# Design review: a minibinder against a Rhizobium DUF6894 protein

The target was a DUF6894 domain-containing protein from Rhizobium sp. NFR07, possibly a single domain of it.

Target sequence: MQIFHFNVIYPNKIIPDLEGSAFSDHADAQREAFRSLCSIVANDVEKGRRIEVRQIDVLAPDGSKLHSVTLAELITAVVPFDDDLFFSEVAEQLTRTGELDA

Starting binder, 82 residues in four helices: DIYELSDELKEFLKFMKLVAIFIIKAKENGGSESDEELYKKAKKFFKKKNDIDDEKIEMIAESAKDILSDETLFEEFLQSLN

The predicted pose of the binder on its target:
């Protein structure tokens, strides 16, 4: 078990994780950082709040940065599962000459 | 891989991908549309396919605009799509 710290990064502030949490290894800590970022974004959407979080940094006990989980990583995780039909329709729309009606 | 993503998260991330695709395609086609026009089209298309109220889609669109205006995040996003 190792202690890892998860700092939440916003454009104008950092919310440090002073206590940290214990995990078996680096990969488990990264998965938790991913889940945590998902939860922050989901909660903001649910409550109608502007999404300002940008990433979560995974730190070793000595303060060195091991990994950063970003919003780009979240986006790629979602698209392959449920939205092939949606994005096929997006591609079809972009090849037409007309615009969508209001 | 995370299979238990909330509906709220999926809704936001789908819009992020939609608008990024519109921006990429507009640049490829040499389009003269402003970013505002592209976001307006993305919101219209998204509302036709998803049951979302106007206040939520506006908040999501403004968040997407802020996020994708960061060139480092935008480049990272493009690399993840390829």
């Amino acid at each position: 078990m190792q202690i890892f710290h998860f700092n939440v990064i916003y454009p104008n502030k950092i919310i440090p994780d002073l206590e940290g949490s214990a995990f078996s290894d680096h990969a488990d800590a990264q998965r938790e950082a991913f889940r945590s970022l998902c939860s922050i974004v989901a909660n903001d959407v649910e409550k109608g709040r502007r999404i300002e979080v940008r990433q979560i940094d995974v730190l070793a006990p000595d303060g060195s940065k091991l990994h950063s989980v970003t919003l780009a990583e979240l986006i790629t995780a979602v698209v392959p599962f449920d939205d092939d039909l949606f994005f096929s329709e997006v591609a079809e729309q972009l090849t037409r000459t007309g615009e969508l009606d209001a | 891989d995370i299979y238990e993503l909330s509906d709220e998260l999926k809704e936001f991330l789908k819009f992020m991908k939609l608008v990024a695709i519109f921006i990429i395609k507009a640049k490829e086609n040499g389009g003269s549309e402003s970013d505002e026009e592209l976001y307006k089209k993305a919101k219209k298309f998204f509302k036709k396919k998803n049951d979302i109220d106007d206040e939520k889609i506006e908040m999501i669109a403004e968040s997407a605009k802020d996020i994708l205006s960061d060139e480092t995040l935008f480049e990272e996003f493009l690399q993840s799509l390829n």

The target site comprised largely nonpolar helical surfaces at C38–E46, L71–V79 and F86–L94, plus nearby loop and strand residues such as R50, I51 and R54. All structures and outcomes here are unverified predictions from a structural model.

Each variant was made from the best binder so far, called the parent sequence. Mutations were carried forward only where stated.

## Variant 1

The mutations were K to I at position 17 and S to F at position 80. K17 had lain against target F87, while S80 had grazed target A72 and T76. Versus the starting sequence, this variant was predicted to be the stronger binder, and both mutations were kept.

I17 contacted target I75 and F87, and F80 covered target A72, E73, I75 and T76. Burying more nonpolar surface around I75 probably helped, though neither mutation was tested alone.

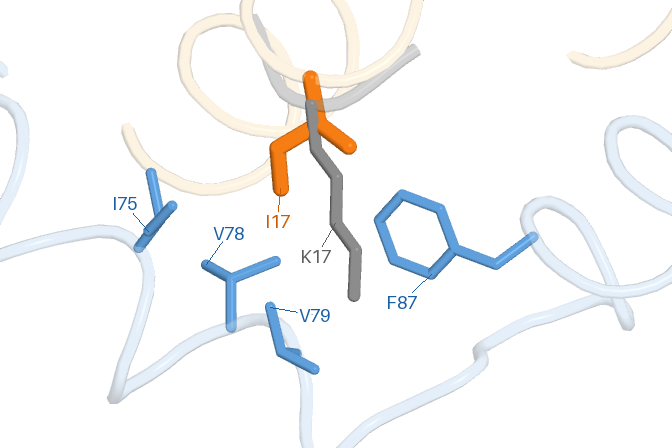
K to I at position 17, with the old side chain gray, the new one orange, and target I75, V78, V79 and F87 blue. Only one of the repeated predictions is pictured each time, with dashes for its possible hydrogen bonds; only those that persist from model to model count as bonds in the text.

## Variant 2

F to T at position 46 accompanied D to V at position 66. F46 had contacted target F86, and D66 had formed a salt bridge with target R50. Predicted recognition of the target was far poorer than in the parent sequence.

T46 made no lasting contact, V66 only brushed target R54, and binder K49 left target F86. Losing aromatic packing, the charge pair or both could explain this.

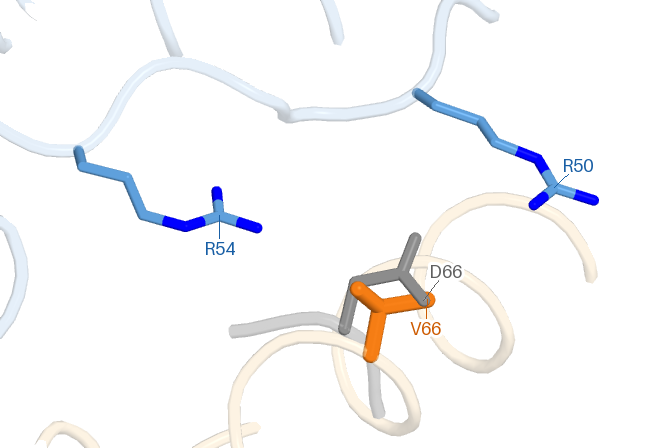
D to V at position 66, with target R50 and R54.

## Variant 3

D to S at position 1 and I to Y at position 2 replaced loop residues without stable target contacts in the parent sequence. The bottom line was improved predicted binding, and both mutations were carried forward.

Y2 and neighboring Y3 now met target F81, while binder I17 gained target V78. A small aromatic cluster plausibly extended the interface, although removing D1's charge may also have mattered.

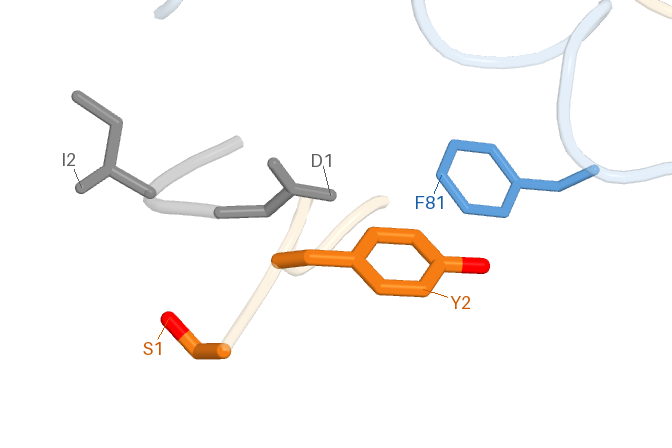
D to S at position 1 and I to Y at position 2, with target F81 and the old binder overlaid on the new pose.

## Variant 4

Next came I to V at position 21 and K to R at position 25. I21 had touched target V90, and K25 target L94. Modelled binding resembled that of the parent sequence, which was retained.

Both contacts survived, and V21 added target L94, but binder I17 lost target V78. These conservative changes apparently preserved the local chemistry.

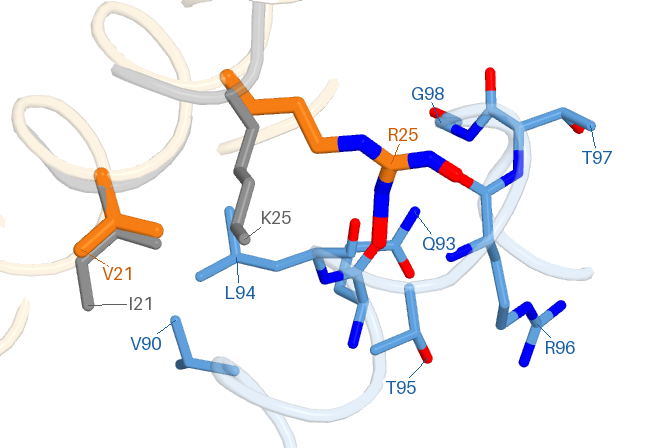
I to V at position 21 and K to R at position 25, with target V90, Q93 and L94.

## Variant 5

This variant combined S to W at position 63 with F to Y at position 80. S63 had hydrogen-bonded to the target's I51 backbone, and F80 had covered target A72, E73, I75 and T76. With these in place, the binder was predicted to fall far short of the parent sequence.

No reliable bound arrangement emerged. Tryptophan may have been too bulky for serine's close approach to the backbone.

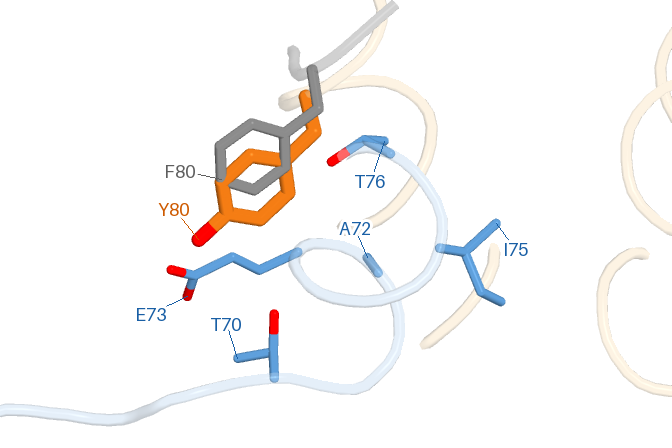
F to Y at position 80, with target A72, E73, I75 and T76.

## Variant 6

L to M at position 5 was paired with S to L at position 63. L5 had touched target A77, and S63 had bonded to target I51. This variant was a weaker predicted binder than the parent sequence.

The binder shifted, with M5 reaching target F34, C38, L74 and V78 while binder E8 and F12 lost contacts. L63 still touched target I51, but leucine lacks a hydroxyl, and the missing hydrogen bond may have contributed.

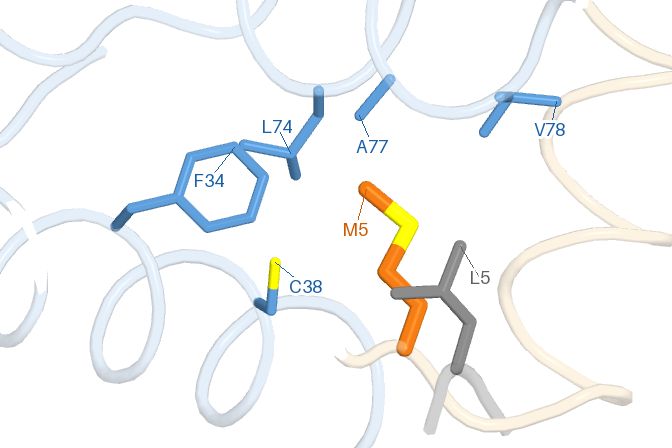
L to M at position 5, with target F34, C38, L74, A77 and V78.

## Variant 7

The mutations were L to A at position 9 and N to A at position 29. L9 had nestled against target C38, V41 and A42, whereas N29 had no regular partner. Versus the parent sequence, this was predicted to be a much weaker binder.

A9 touched target A42 and V45 in a shifted pose. Alanine was probably too short to fill leucine's space.

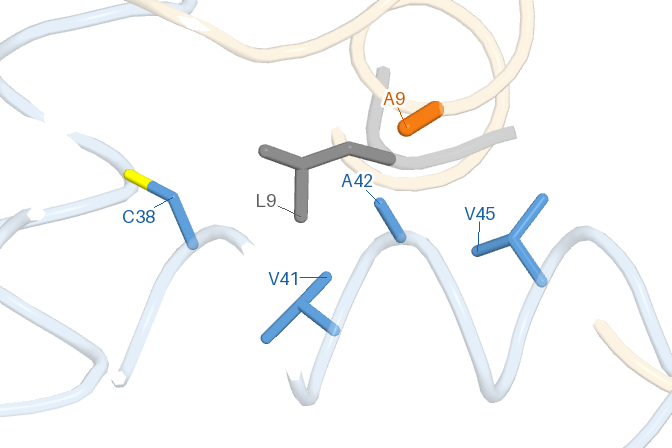
L to A at position 9, with target C38, V41, A42 and V45.

## Variant 8

L to M at position 5 returned alongside F to R at position 12. L5 had contacted target A77, and F12 target V41, V45 and I51. Modelled recognition was far poorer than in the parent sequence.

The binder's placement was uncertain. Putting a charge against three nonpolar side chains was a likely cause.

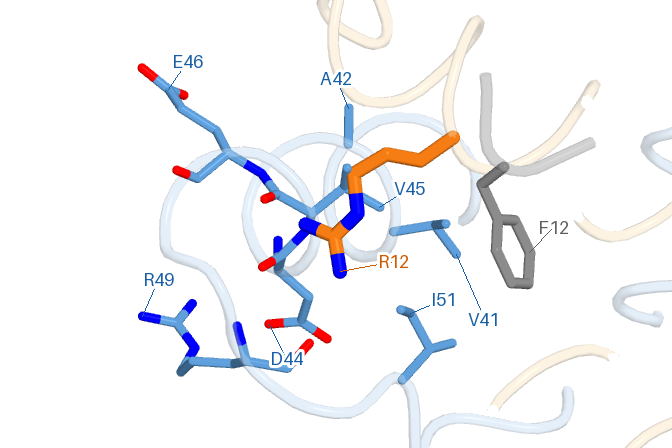
F to R at position 12, overlaid on the parent pose, with target V41, V45 and I51.

## Variant 9

I to K at position 17 came with I to T at position 21. I17 had contacted target I75, V78 and F87, and I21 target V90. The net prediction was poorer binding than the parent sequence.

K17 retained target I75 and F87 but lost V78, and T21 only skimmed F87 and V90. Polar replacements probably suited this hydrophobic patch less well.

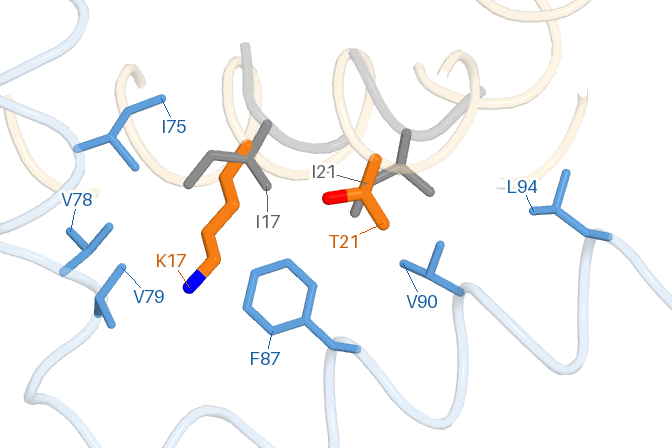
I to K at position 17 and I to T at position 21, with target I75, V78, F87 and V90.

## Variant 10

This variant carried K to V at position 25 and K to I at position 48. K25 had rested on target L94, and K48 had grazed target A102. Predicted binding trailed far behind that of the parent sequence.

With no dependable pose, contacts could not explain the result. Both replacements are β-branched, which may have destabilized their helices.

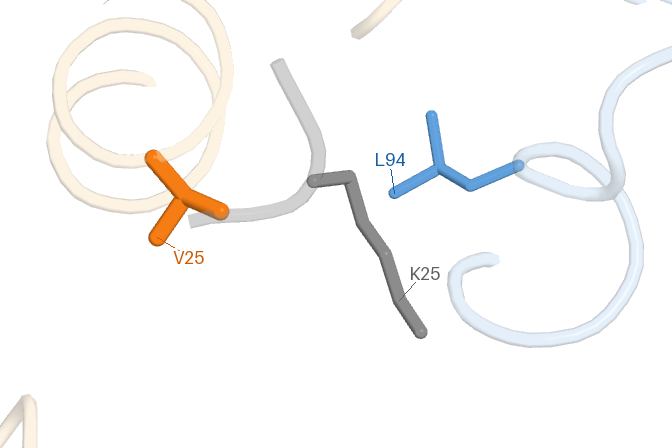
K to V at position 25, overlaid on the parent pose, with target L94.

## Variant 11

E to W at position 62 joined D to E at position 66. E62 had leaned on target R50, with which D66 formed a salt bridge. So modified, the binder was expected to greatly underperform the parent sequence.

It could not be placed confidently. Removing one acid and lengthening the other may have spoiled the fit around target R50.

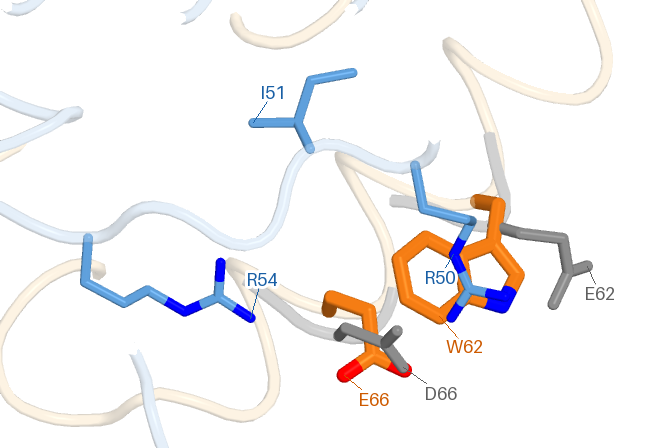
E to W at position 62 and D to E at position 66, overlaid on the parent pose, with target R50, I51 and R54.

## Variant 12

The mutations were L to I at position 13 and K to Y at position 48. L13 had contacted target L74 and V78, while K48 had brushed target A102. This variant was a far weaker predicted binder than the parent sequence.

I13 added target I75, Y48 found no stable partner, and binder I17 and L81 lost target V78 and I75, respectively. These modest changes did not explain so large a drop.

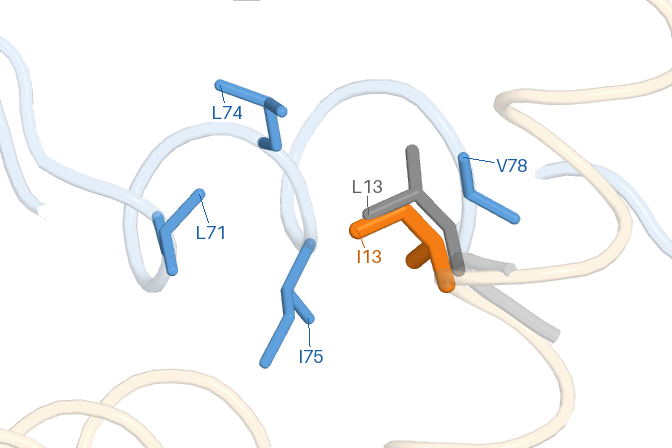
L to I at position 13, with target L71, L74, I75 and V78.

## Variant 13

E to R at position 8 accompanied F to Y at position 45. E8 had touched target V45 and E46, and F45 target F86, E89, V90 and Q93. Versus the parent sequence, much weaker binding was predicted.

The bound geometry was unresolved. Arginine might have been expected to suit target E46, so burying tyrosine's hydroxyl was one possible cause.

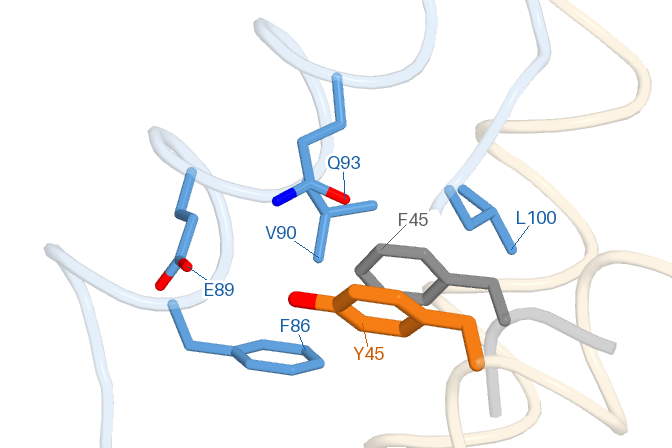
F to Y at position 45, with target F86, E89, V90 and Q93.

## Variant 14

Next were S to E at position 6 and F to I at position 77. S6 had grazed target A42, and F77 had covered target L71, A72 and I75. Computed recognition was far poorer than in the parent sequence.

No trustworthy pose resulted. Isoleucine may have been unable to replace the ring's broad packing surface.

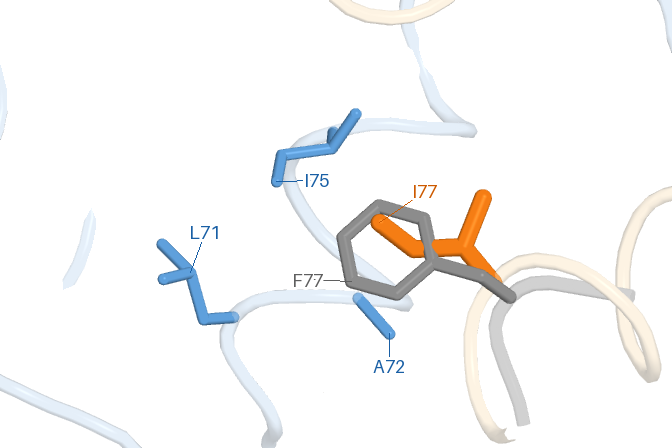
F to I at position 77, with target L71, A72 and I75.

## Variant 15

I to L at position 17 was combined with K to R at position 49. I17 had touched target I75, V78 and F87, while K49 had lain against target F86 and paired with E89. The upshot was much poorer predicted binding than the parent sequence.

L17 lost target V78, and R49 kept the salt bridge without the packing. Shape evidently could matter even with polarity and charge conserved.

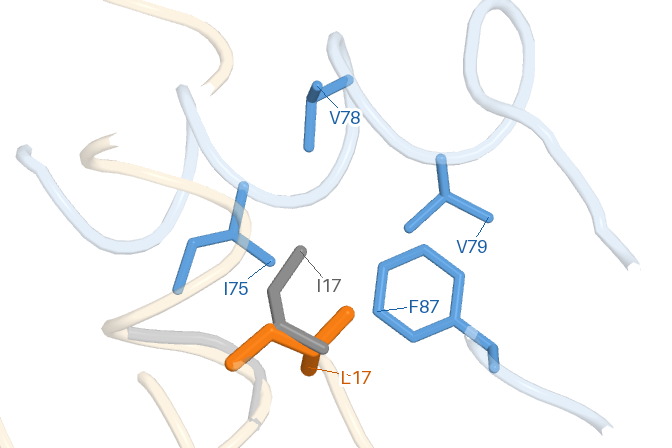
I to L at position 17, with target I75, V78, V79 and F87.

## Variant 16

K to R at position 49 recurred with S to L at position 6. K49 had engaged target F86 and E89, and S6 had skimmed target A42. Modelled binding lagged far behind that of the parent sequence.

L6 made no persistent contact, and R49 scarcely reached target F86 and E89. Two large losses sharing arginine suggested that lysine fitted better, although neither isolated it.

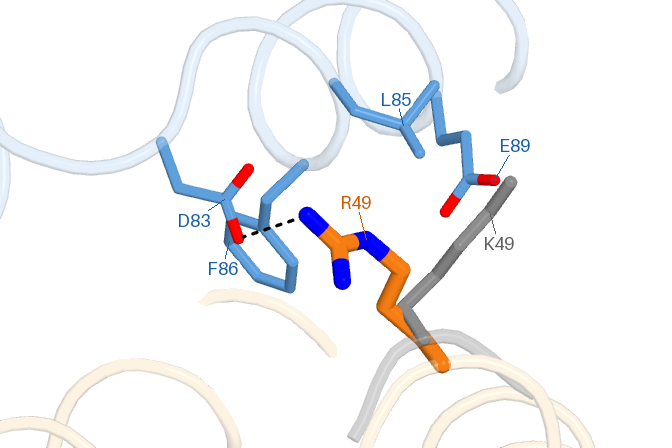
K to R at position 49, with target F86 and E89.

## Variant 17

K to Q at position 56 came with S to K at position 63. K56 had brushed target V45, and S63 had bonded to the target's I51 backbone. With both in place, the binder was predicted to perform far below the parent sequence.

Its position remained uncertain. As with tryptophan and leucine, a larger residue at position 63 probably could not reproduce serine's hydrogen bond.

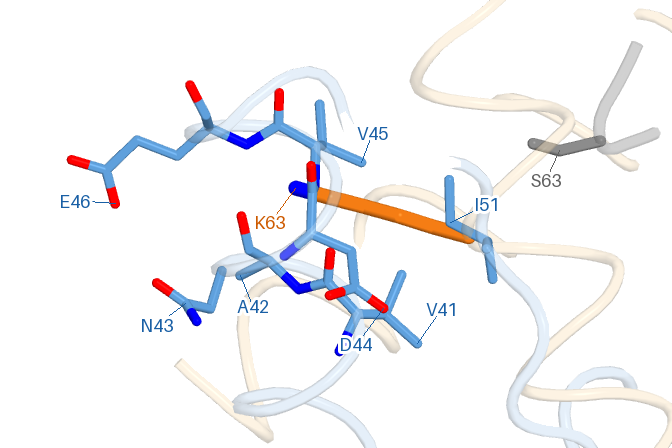
S to K at position 63, overlaid on the parent pose, with target V45 and I51.

## Variant 18

The mutations were M to F at position 59 and I to L at position 67. M59 had followed the target's G48–I51 loop, and I67 had touched target L71. This variant was a far weaker predicted binder than the parent sequence.

The pose moved, F59 traded target R50 and I51 for V45, and L67 had no lasting contact. A rigid ring may have fitted the loop less well than flexible methionine.

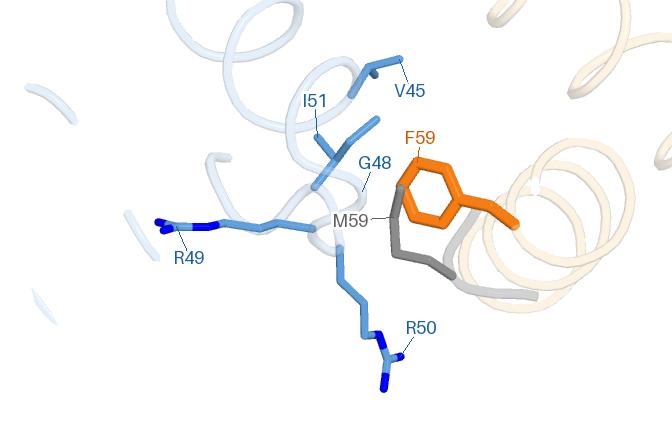
M to F at position 59, with target V45, G48, R49, R50 and I51.

## The best design

Variant 3 was best overall, with far better predicted binding than the start. It carried S1, Y2, I17 and F80, and its interface was confidently modelled.

Final sequence: SYYELSDELKEFLKFMILVAIFIIKAKENGGSESDEELYKKAKKFFKKKNDIDDEKIEMIAESAKDILSDETLFEEFLQFLN

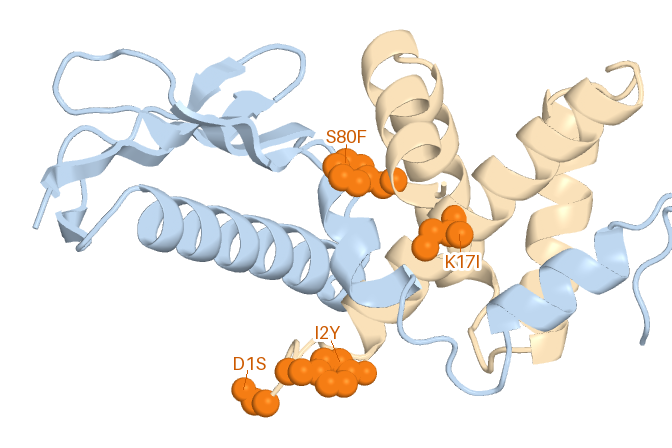
The final complex, with the target pale blue, the binder pale orange and the mutated side chains as orange spheres.

## What this target wants

The predictions favored broad, closely fitted hydrophobic coverage, though paired mutations left individual roles inferred. Binder L9 and F12 covered the patch around target V41. Binder L13, I17, F77 and F80 surrounded target I75 and V78. Aromatic residues at binder positions 2 and 3 met target F81, and phenylalanines at 45 and 46 met target F86.

Along the target's R50–I51 loop, the predictions favored a binder with flexible M59, small hydrogen-bonding S63, and acidic E62 and D66. Opposite target E89, they favored lysine at 49. Binder positions 21 and 25 tolerated a conservative pair of changes. The predictions argued against enlarging position 63, shrinking nonpolar anchors, placing polar groups against hydrophobic patches, and assuming that similar side chains are interchangeable.